The target was a thioredoxin family protein from Methyloversatilis discipulorum, or possibly one domain of it. The binding site combined strands, loops and a helical face, mixing hydrophobic and charged side chains. The binder was a 124-residue nanobody, numbered sequentially here rather than by an antibody scheme. All structures and outcomes were computed, and none was checked by experiment.

Target sequence: MSLTVLCLCAEWCGTCRDFQTSFDEVSARRAADNCRWVDIEVHDELLARLDIEIESLPTLIILDDDGEVRFAGPIAPFLDVAMRLCRTADEGVLLADPDDVLVSRAPALVSALTDG

Starting nanobody: QVQLQESGGGLVQAGESLRLSCAASGGTLSSYDMGWFRQAPGKEREFVASILVSGVTLYAMDFVKGRFTISRDNSKNTLYLQMNSLKPEDTAVYYCAAGVEGFVFNRPDDYDYWGQGTQVTVSS

Predicted starting complex, target first:
Amino acid sequence: MSLTVLCLCAEWCGTCRDFQTSFDEVSARRAADNCRWVDIEVHDELLARLDIEIESLPTLIILDDDGEVRFAGPIAPFLDVAMRLCRTADEGVLLADPDDVLVSRAPALVSALTDG
Amino acid sequence: QVQLQESGGGLVQAGESLRLSCAASGGTLSSYDMGWFRQAPGKEREFVASILVSGVTLYAMDFVKGRFTISRDNSKNTLYLQMNSLKPEDTAVYYCAAGVEGFVFNRPDDYDYWGQGTQVTVSS
């Protein structure tokens, strides 16, 4: 099973700039997964079209290969946090709240990014 | 420092609903990652659901999908677990727990403070 892991961030966010090295390490340790850094300013029209508002950064979105959202939301910006979320998603024991707006929009966001 | 007290357990028939409460004192509940766990006789504590400081909610996939809802009321400093369509296999002692580290937790060892537990018994 491979995950799709999006980290939504912005260049103006100091926490994001500090976290990028950690996310690069997540990508390296999880080479079989699709790990992507997503600049919310570069993709502002897509996010608006999908009615996605990101209120806190970094925001992580994790989908499994069946399209089930395992996590979507703000995270503490540490390597250990991101790695634990990915491992817990691998174990199949977490389900994100389907009534959460970001959770409901996440599959469409991933699809749009992979079509591009 | 935070102290947790569960309530709302009891005996119910299969198919009924029950809402558990976890009142927090000595600390502000919204400052913690909060979780519900359960333990049936002879089994280890199992993750049920969590609500993080950020507001993100997570559920155990295997037995709570679509039936249980975690929530909190910060004005009452109280965590809730709404349990619908209860089954005999949901019979357990239910515990609320609080963690200080801001990590996603599905293991009991990740939580620092625990309540005493409330018994839920679901008869067929």
């Amino acid at each position: 099973m491979s995950l799709t892991v999006l980290c939504l961030c912005a260049e103006w966010c100091g926490t994001c700039r500090d976290f990028q090295t950690s996310f690069d390490e997540v990508s390296a340790r999880r080479a079989a997964d699709n790990c992507r850094w997503v600049d919310i300013e570069v993709h502002d029209e897509l996010l608006a079209r999908l009615d996605i508002e990101i209120e806190s950064l970094p925001t992580l979105i994790i989908l499994d290969d069946d399209g089930e959202v395992r996590f979507a939301g703000p995270i503490a910006p540490f390597l250990d946090v991101a790695m634990r979320l990915c491992r817990t998603a691998d174990e199949g024991v977490l389900l994100a709240d389907p009534d959460d707006v970001l959770v409901s929009r996440a599959p469409a966001l991933v699809s749009a990014l992979t079509d591009g | 420092q935070v102290q947790l007290q569960e309530s709302g357990g009891g005996l119910v028939q299969a198919g009924e609903s029950l809402r558990l409460s976890c009142a927090a004192s000595g600390g502000t509940l919204s400052s913690y990652d909060m979780g519900w766990f359960r333990q049936a006789p002879g089994k280890e504590r199992e993750f049920v659901a969590s609500i993080l400081v950020s507001g993100v909610t997570l559920y155990a996939m295997d037995f709570v999908k679509g039936r249980f809802t975690i929530s909190r009321d910060n004005s009452k400093n109280t965590l809730y677990l709404q349990m619908n369509s209860l089954k005999p296999e949901d019979t357990a002692v239910y515990y609320c727990a609080a963690g200080v580290e801001g990590f996603v937790f599905n293991r009991p060892d990740d939580y620092d403070y625990w309540g005493q537990g409330t018994q839920v018994t679901v008869s067929s």

In the starting model, the nanobody's CDR2 loop and nearby framework lay along the target's Phe71 to Pro74 and Val93 to Asp97, while CDR3 met the helix bearing Val81, Arg84 and Glu91. Every residue named from 70 to 97 belongs to the target, and all others to the binder. Each candidate was made from, and compared with, the best design so far, called the parent.

## Candidate 1: position 110

Once tyrosine stood in place of Asp110 in CDR3, predicted affinity was far lower. The aspartate had formed a salt bridge with the target's Arg84, which neutral tyrosine could not reproduce. The candidate yielded no reliable binding pose.

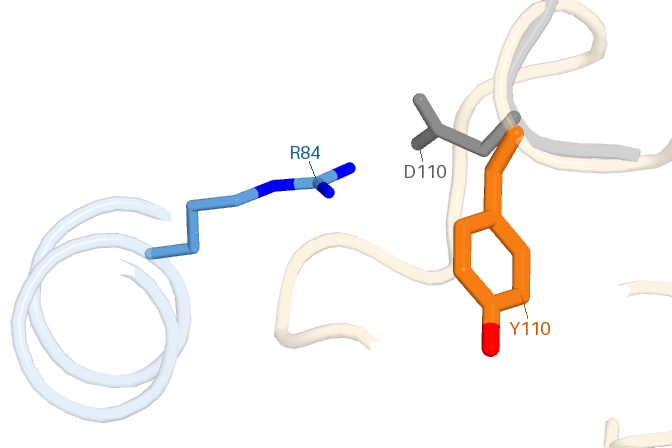
Tyrosine in place of Asp110, overlaid on the parent's pose near Arg84, with the old side chain gray, the new one orange and target residues blue. Dashes in these pictures mark polar contacts in a single prediction; the text follows the consensus of the predictions, so the two can differ.

## Candidate 2: position 52

The binder was modified with histidine in place of Leu52 in CDR2, and its predicted affinity fell sharply. Leucine had only grazed the target's Phe71, yet the model could no longer place the nanobody with confidence. So slight a contact did not explain the loss.

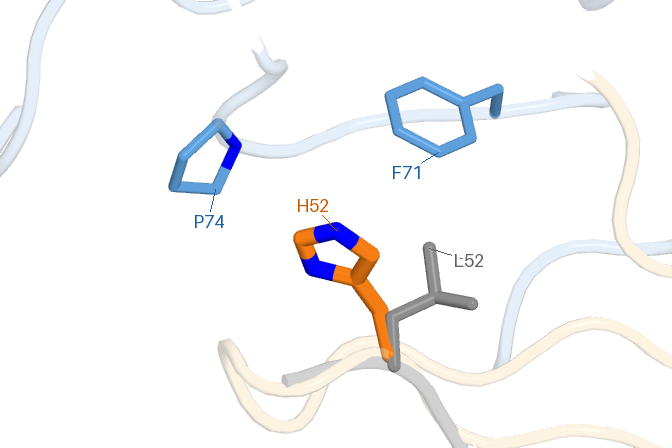
Histidine in place of Leu52, overlaid on the parent's pose near Phe71 and Pro74.

## Candidate 3: position 105

With aspartate in place of Phe105 in CDR3, the binder was predicted to be about on par with its parent. A glancing contact with the target's Arg84 gave way to a salt bridge with Arg87, while Leu52 settled against Phe71 and Val64 against Leu95. These additions brought no clear benefit, and the parent stayed.

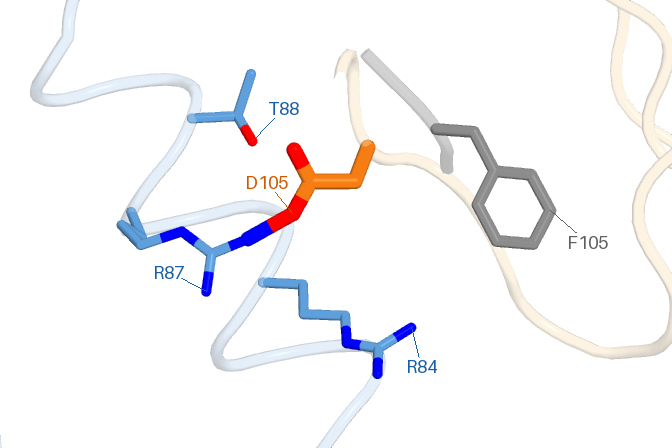
Aspartate in place of Phe105, with Arg84, Arg87 and Thr88.

## Candidate 4: positions 103, 104 and 107

Once CDR3 carried leucine in place of Phe103, phenylalanine in place of Val104 and serine in place of Arg107, predicted affinity was essentially unchanged. Phe104 covered the target's Arg84, Leu85, Thr88 and Leu94, but position 103 lost Val81 and position 107 lost its salt bridge with Glu91. Gains and losses may have cancelled, and none of the mutations was kept.

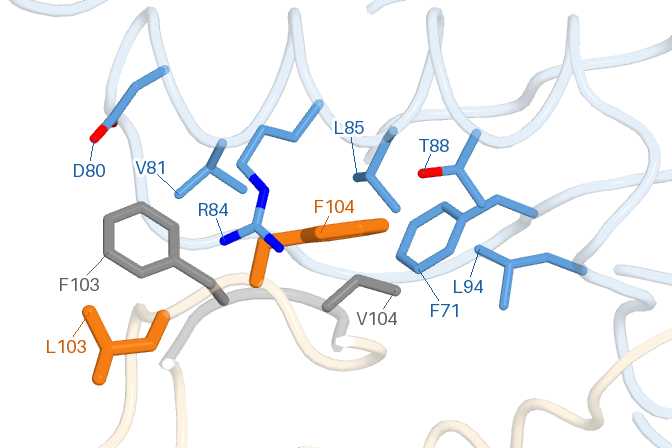
Phenylalanine in place of Val104 and leucine in place of Phe103, with target residues including Val81, Arg84, Leu85 and Leu94.

## Candidate 5: position 54

Threonine went in place of Ser54 in CDR2, and predicted affinity rose. Serine had rested against the target's Pro74, whereas threonine only brushed it, so the contacts offered no explanation. Its extra methyl group may have steadied the loop. This candidate became the parent.

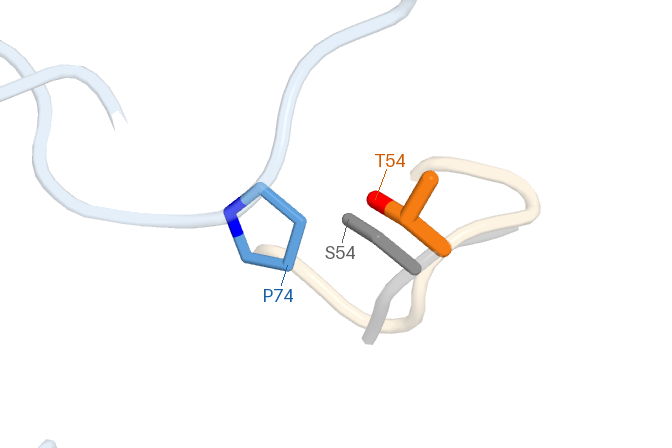
Threonine in place of Ser54, beside Pro74.

## Candidate 6: position 104

With glutamate in place of Val104, the model pointed to looser binding. Glutamate lay against the target's Arg84, which valine had only skimmed, and Thr54 reached Ile75. However, Asp110 lost its salt bridge with Arg84 and Phe103 left Val81. The new acid apparently disrupted an existing charge pair without replacing it.

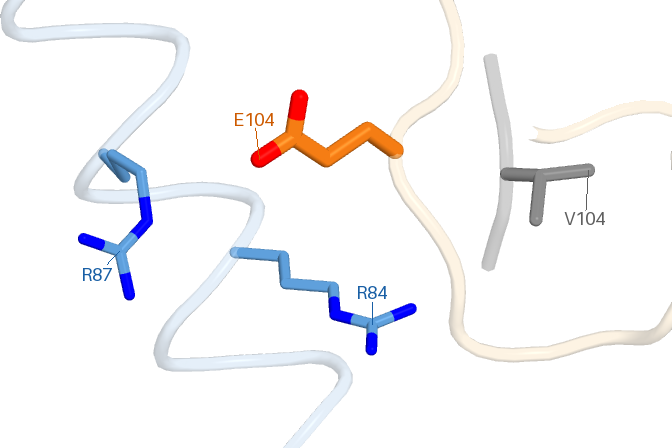
Glutamate in place of Val104 near Arg84 and Arg87, with the parent overlaid on the new pose.

## Candidate 7: position 56

Once isoleucine stood in place of Val56 in CDR2, predicted affinity was far lower, and no dependable pose emerged. Valine had nestled against the target's Phe71 and Gly73. Glycine lets a neighbor approach the backbone closely, so there may have been little room for another carbon.

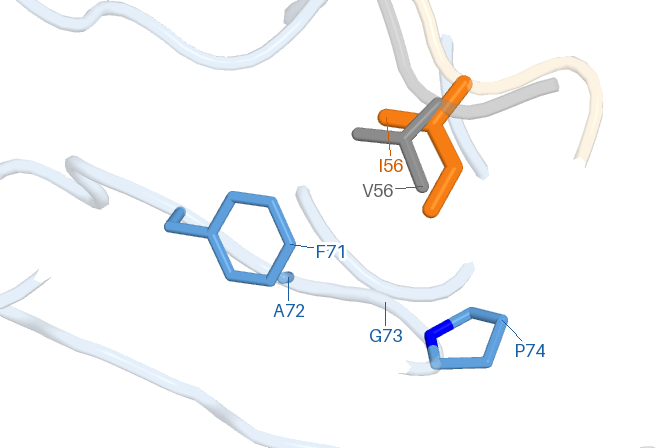
Isoleucine in place of Val56, with Phe71 through Pro74.

## Candidate 8: position 59

The next mutation put isoleucine in place of Tyr59 in CDR2, and predicted affinity fell. The backbone hydrogen bond with the target's Leu95 survived, but the packing against Asp97 vanished. The broad tyrosine ring probably supplied coverage that a shorter, branched side chain could not.

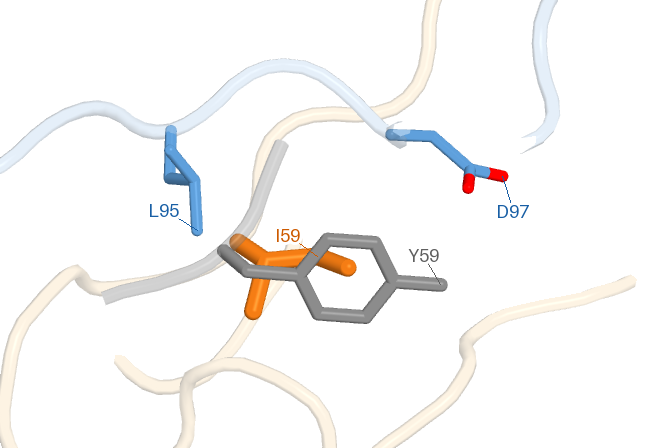
Isoleucine in place of Tyr59, with Leu95 and Asp97.

## Candidate 9: position 59

With asparagine in place of Tyr59, binding was predicted to be much looser. No trustworthy pose remained to show the former contacts with the target's Leu95 and Asp97. Like isoleucine, asparagine lacked the ring, and being small and polar, it may have supported the backbone pairing even less.

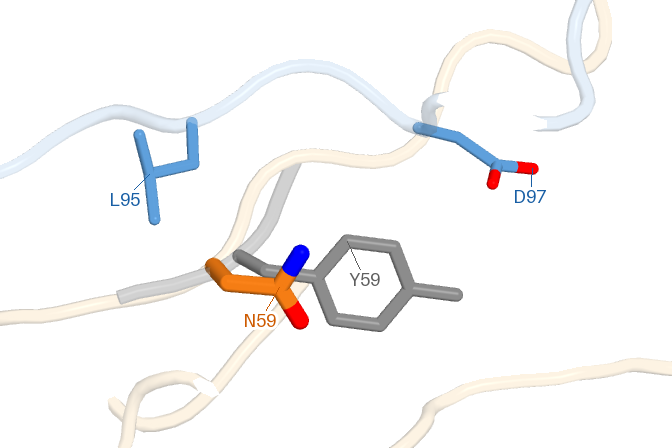
Asparagine in place of Tyr59, with Leu95 and Asp97.

## Candidate 10: position 58

Once phenylalanine stood in place of Leu58 in CDR2, predicted affinity was far lower. Leucine had fitted against the target's Phe71 and Leu94, but the candidate found no convincing pose. Both side chains are hydrophobic, which suggested that the ring's size or shape was at fault.

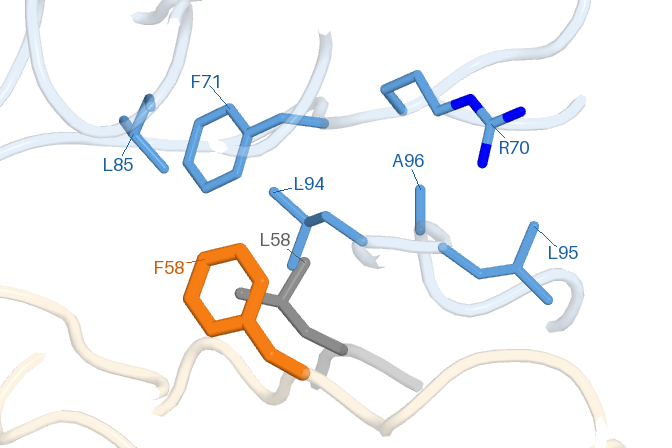
Phenylalanine in place of Leu58, with target residues including Phe71 and Leu94.

## Candidate 11: positions 56, 58 and 105

The binder received leucine in place of Val56, phenylalanine in place of Leu58 and leucine in place of Phe105, and predicted affinity fell. In this parent, the first two positions covered the target's Phe71, Gly73 and Leu94, while Phe105 lay on Leu85, Thr88 and Leu94. The candidate's pose was uncertain. Phe58 had already been damaging alone, but the other mutations' effects could not be separated.

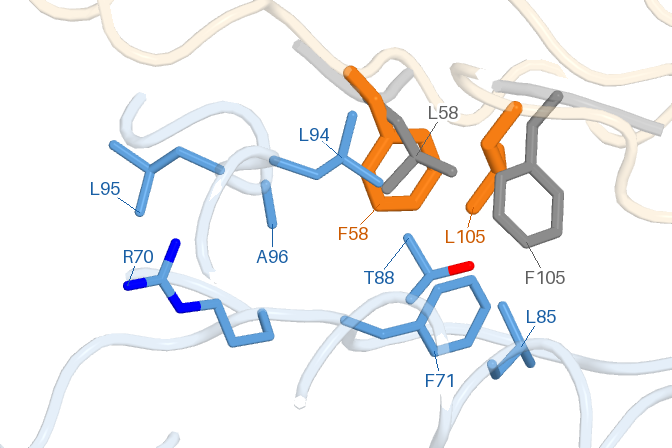
Phenylalanine in place of Leu58 and leucine in place of Phe105, with target residues including Phe71, Leu85, Thr88 and Leu94.

## Candidate 12: positions 33, 57 and 105

With serine in place of Asp33, isoleucine in place of Thr57 and isoleucine in place of Phe105, binding was predicted to be tighter. Position 33, in CDR1, made no lasting contact before or after. In CDR2, threonine's hydrogen bond to the target's Asp97 gave way to packing and a backbone-to-backbone bond with that residue.

Ile105 lay against Arg84 and Leu85, leaving Thr88 and Leu94, while Asn106 picked up Leu94 and Thr54 reached Ile75. No single mutation could be credited, and all three were carried forward.

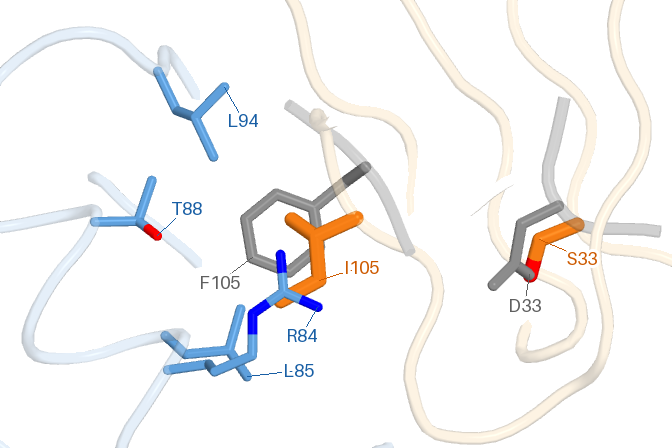
Isoleucine in place of Phe105 and serine in place of Asp33, with Arg84, Leu85, Thr88 and Leu94.

## Candidate 13: position 103

Once aspartate stood in place of Phe103, predicted affinity was higher. The position stopped packing on the target's Val81 but kept its backbone hydrogen bond to Arg84, and the framework's Lys65 gained contact with Leu95. A negative charge near Arg84 plausibly helped, although this model showed no new salt bridge. The mutation was kept.

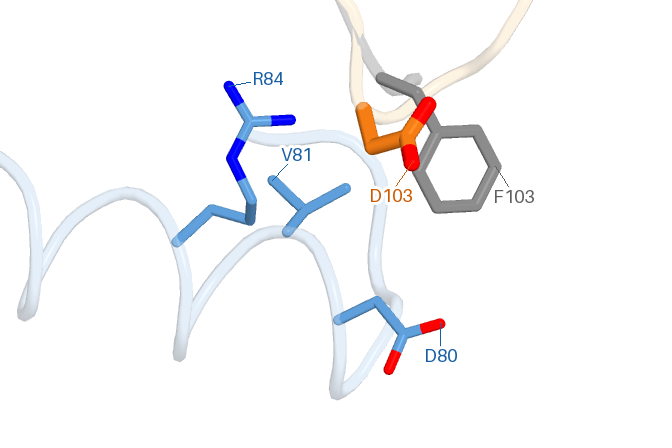
Aspartate in place of Phe103, with Asp80, Val81 and Arg84.

## Candidate 14: position 110

Serine went in place of Asp110, and predicted affinity fell. Position 110 lost its salt bridge with the target's Arg84. Asp103 formed one instead and touched Val81, while Ile105 shifted from Arg84 to Leu94, which Asn106 left. The rearrangement apparently could not make up for the missing acid.

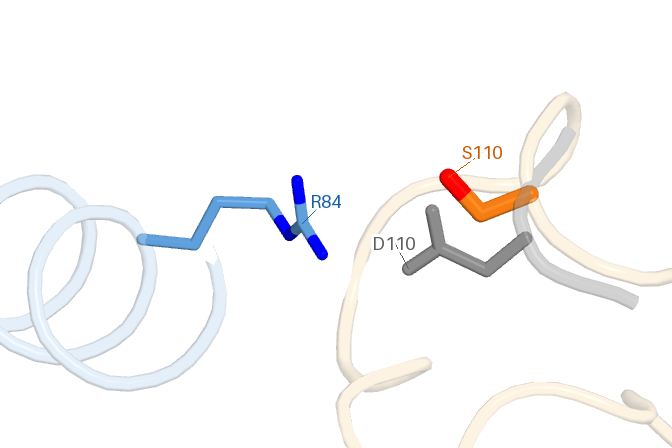
Serine in place of Asp110, near Arg84.

## Candidate 15: position 102

With leucine in place of Gly102 in CDR3, the model pointed to tighter binding. Glycine had scarcely reached the target's Ala76 and Val81. Leucine packed against Ala76 and Phe78, probably covering hydrophobic surface that had gone unused, and Asp103 settled against Arg84. This became the parent.

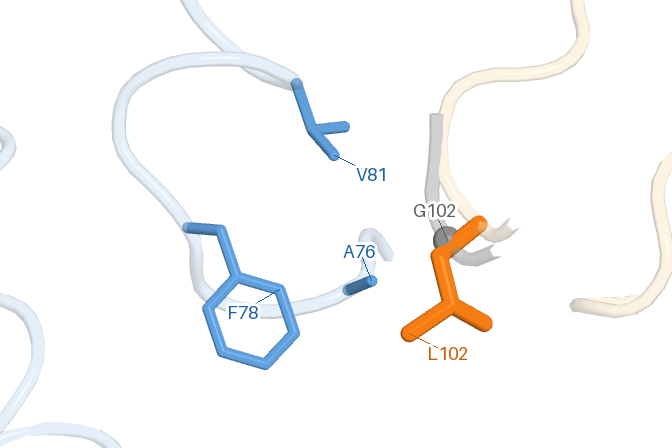
Leucine in place of Gly102, with Ala76, Phe78 and Val81.

## Candidate 16: position 107

Once tryptophan stood in place of Arg107, predicted affinity was far lower. Tryptophan lay against the target's Arg84 and removed a close pairing of positive charges, but gave up the salt bridge with Glu91. Since candidate 4 had lost that bridge without an overall penalty, the ring's bulk may also have mattered.

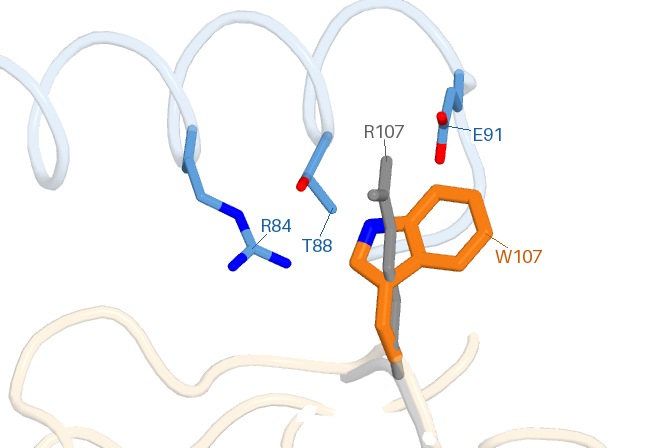
Tryptophan in place of Arg107, with Arg84, Thr88 and Glu91.

## Candidate 17: position 56

The current parent was modified with isoleucine in place of Val56, and predicted affinity fell steeply, as in candidate 7. This time there was a pose to inspect. Isoleucine kept the target's Phe71 and Gly73 and added Pro74, while Met61 met Arg70 and Asp103 stopped packing on Arg84. The larger side chain may have nudged the whole nanobody out of position.

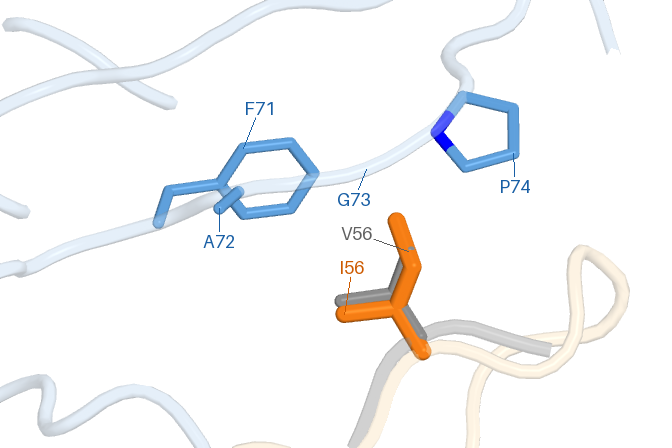
Isoleucine in place of Val56, with Phe71 through Pro74.

## Candidate 18: position 106

With isoleucine in place of Asn106 in CDR3, binding was predicted to be much looser. The position traded the target's Leu94 for Thr88 and Val93. Val56 gained Pro74, but the framework's Phe47 also lost Leu94. Uncovering that leucine from two sides probably outweighed the new packing.

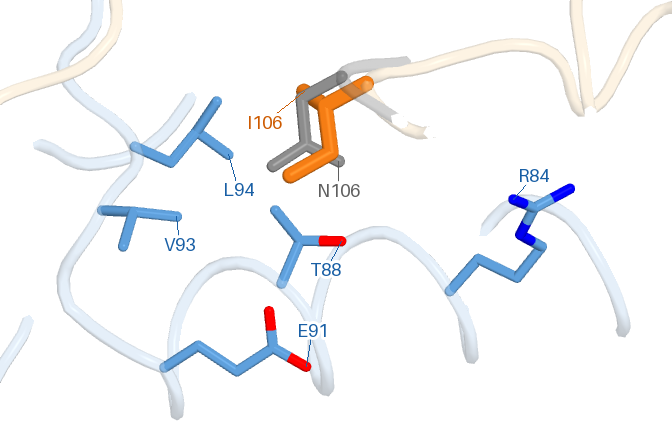
Isoleucine in place of Asn106, with target residues including Thr88, Val93 and Leu94.

## Candidate 19: position 106

Once histidine stood in place of Asn106, predicted affinity was higher. Histidine kept the contact with the target's Leu94, added Thr88 and formed a hydrogen bond to Glu91. Its flat, polar ring seemed suited to a spot where hydrophobic surface met an acid, and the mutation was kept.

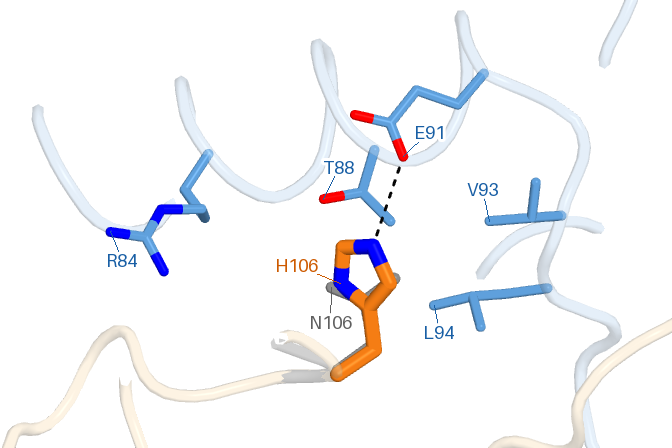
Histidine in place of Asn106, with target residues including Thr88, Glu91 and Leu94.

## What the predictions favored

Candidate 19 was the best design overall, with a confidently modelled interface and a large predicted gain over the start. It carried Ser33, Thr54, Ile57, Leu102, Asp103, Ile105 and His106.

Final nanobody: QVQLQESGGGLVQAGESLRLSCAASGGTLSSYSMGWFRQAPGKEREFVASILVTGVILYAMDFVKGRFTISRDNSKNTLYLQMNSLKPEDTAVYYCAAGVELDVIHRPDDYDYWGQGTQVTVSS

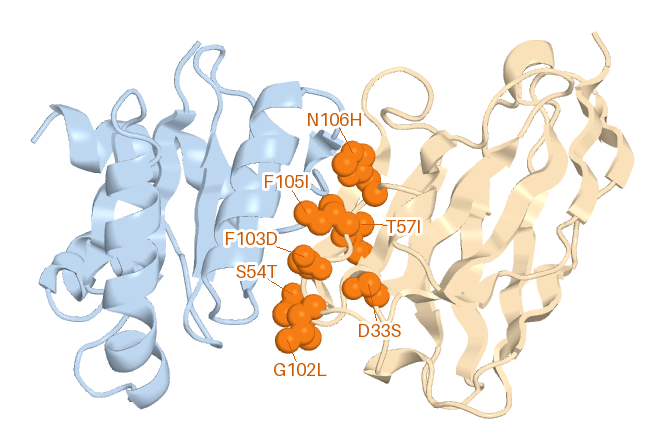
The final complex, with the target pale blue, the binder pale orange and side chains that differ from the start as orange spheres.

Along the target's strands and adjoining loops, the predictions favored a close fit. Binder positions 57, 59 and 61 paired backbone to backbone with Asp97, Leu95 and Val93, with tyrosine preferred at 59. Val56 and Leu58 covered Phe71, Thr54 met Pro74 and Ile75, and Phe47, Leu58 and His106 shared Leu94.

Around the helix, they favored acids at 103 and 110, both of which formed salt bridges with Arg84 in the final model, even though Asp103 sat near Asp80. They also favored leucine at 102 against Ala76 and Phe78, and a polar ring at 106 that reached Glu91. Ile105 covered Leu85 and Thr88, though its benefit was never isolated.

The changes to avoid, by these predictions, were larger side chains at 56 or 58, histidine at 52, loss of the ring at 59 or the acid at 110, glutamate at 104, isoleucine at 106 and tryptophan at 107. Added contacts were a poor guide when they came at the expense of those already holding Arg84 or Leu94.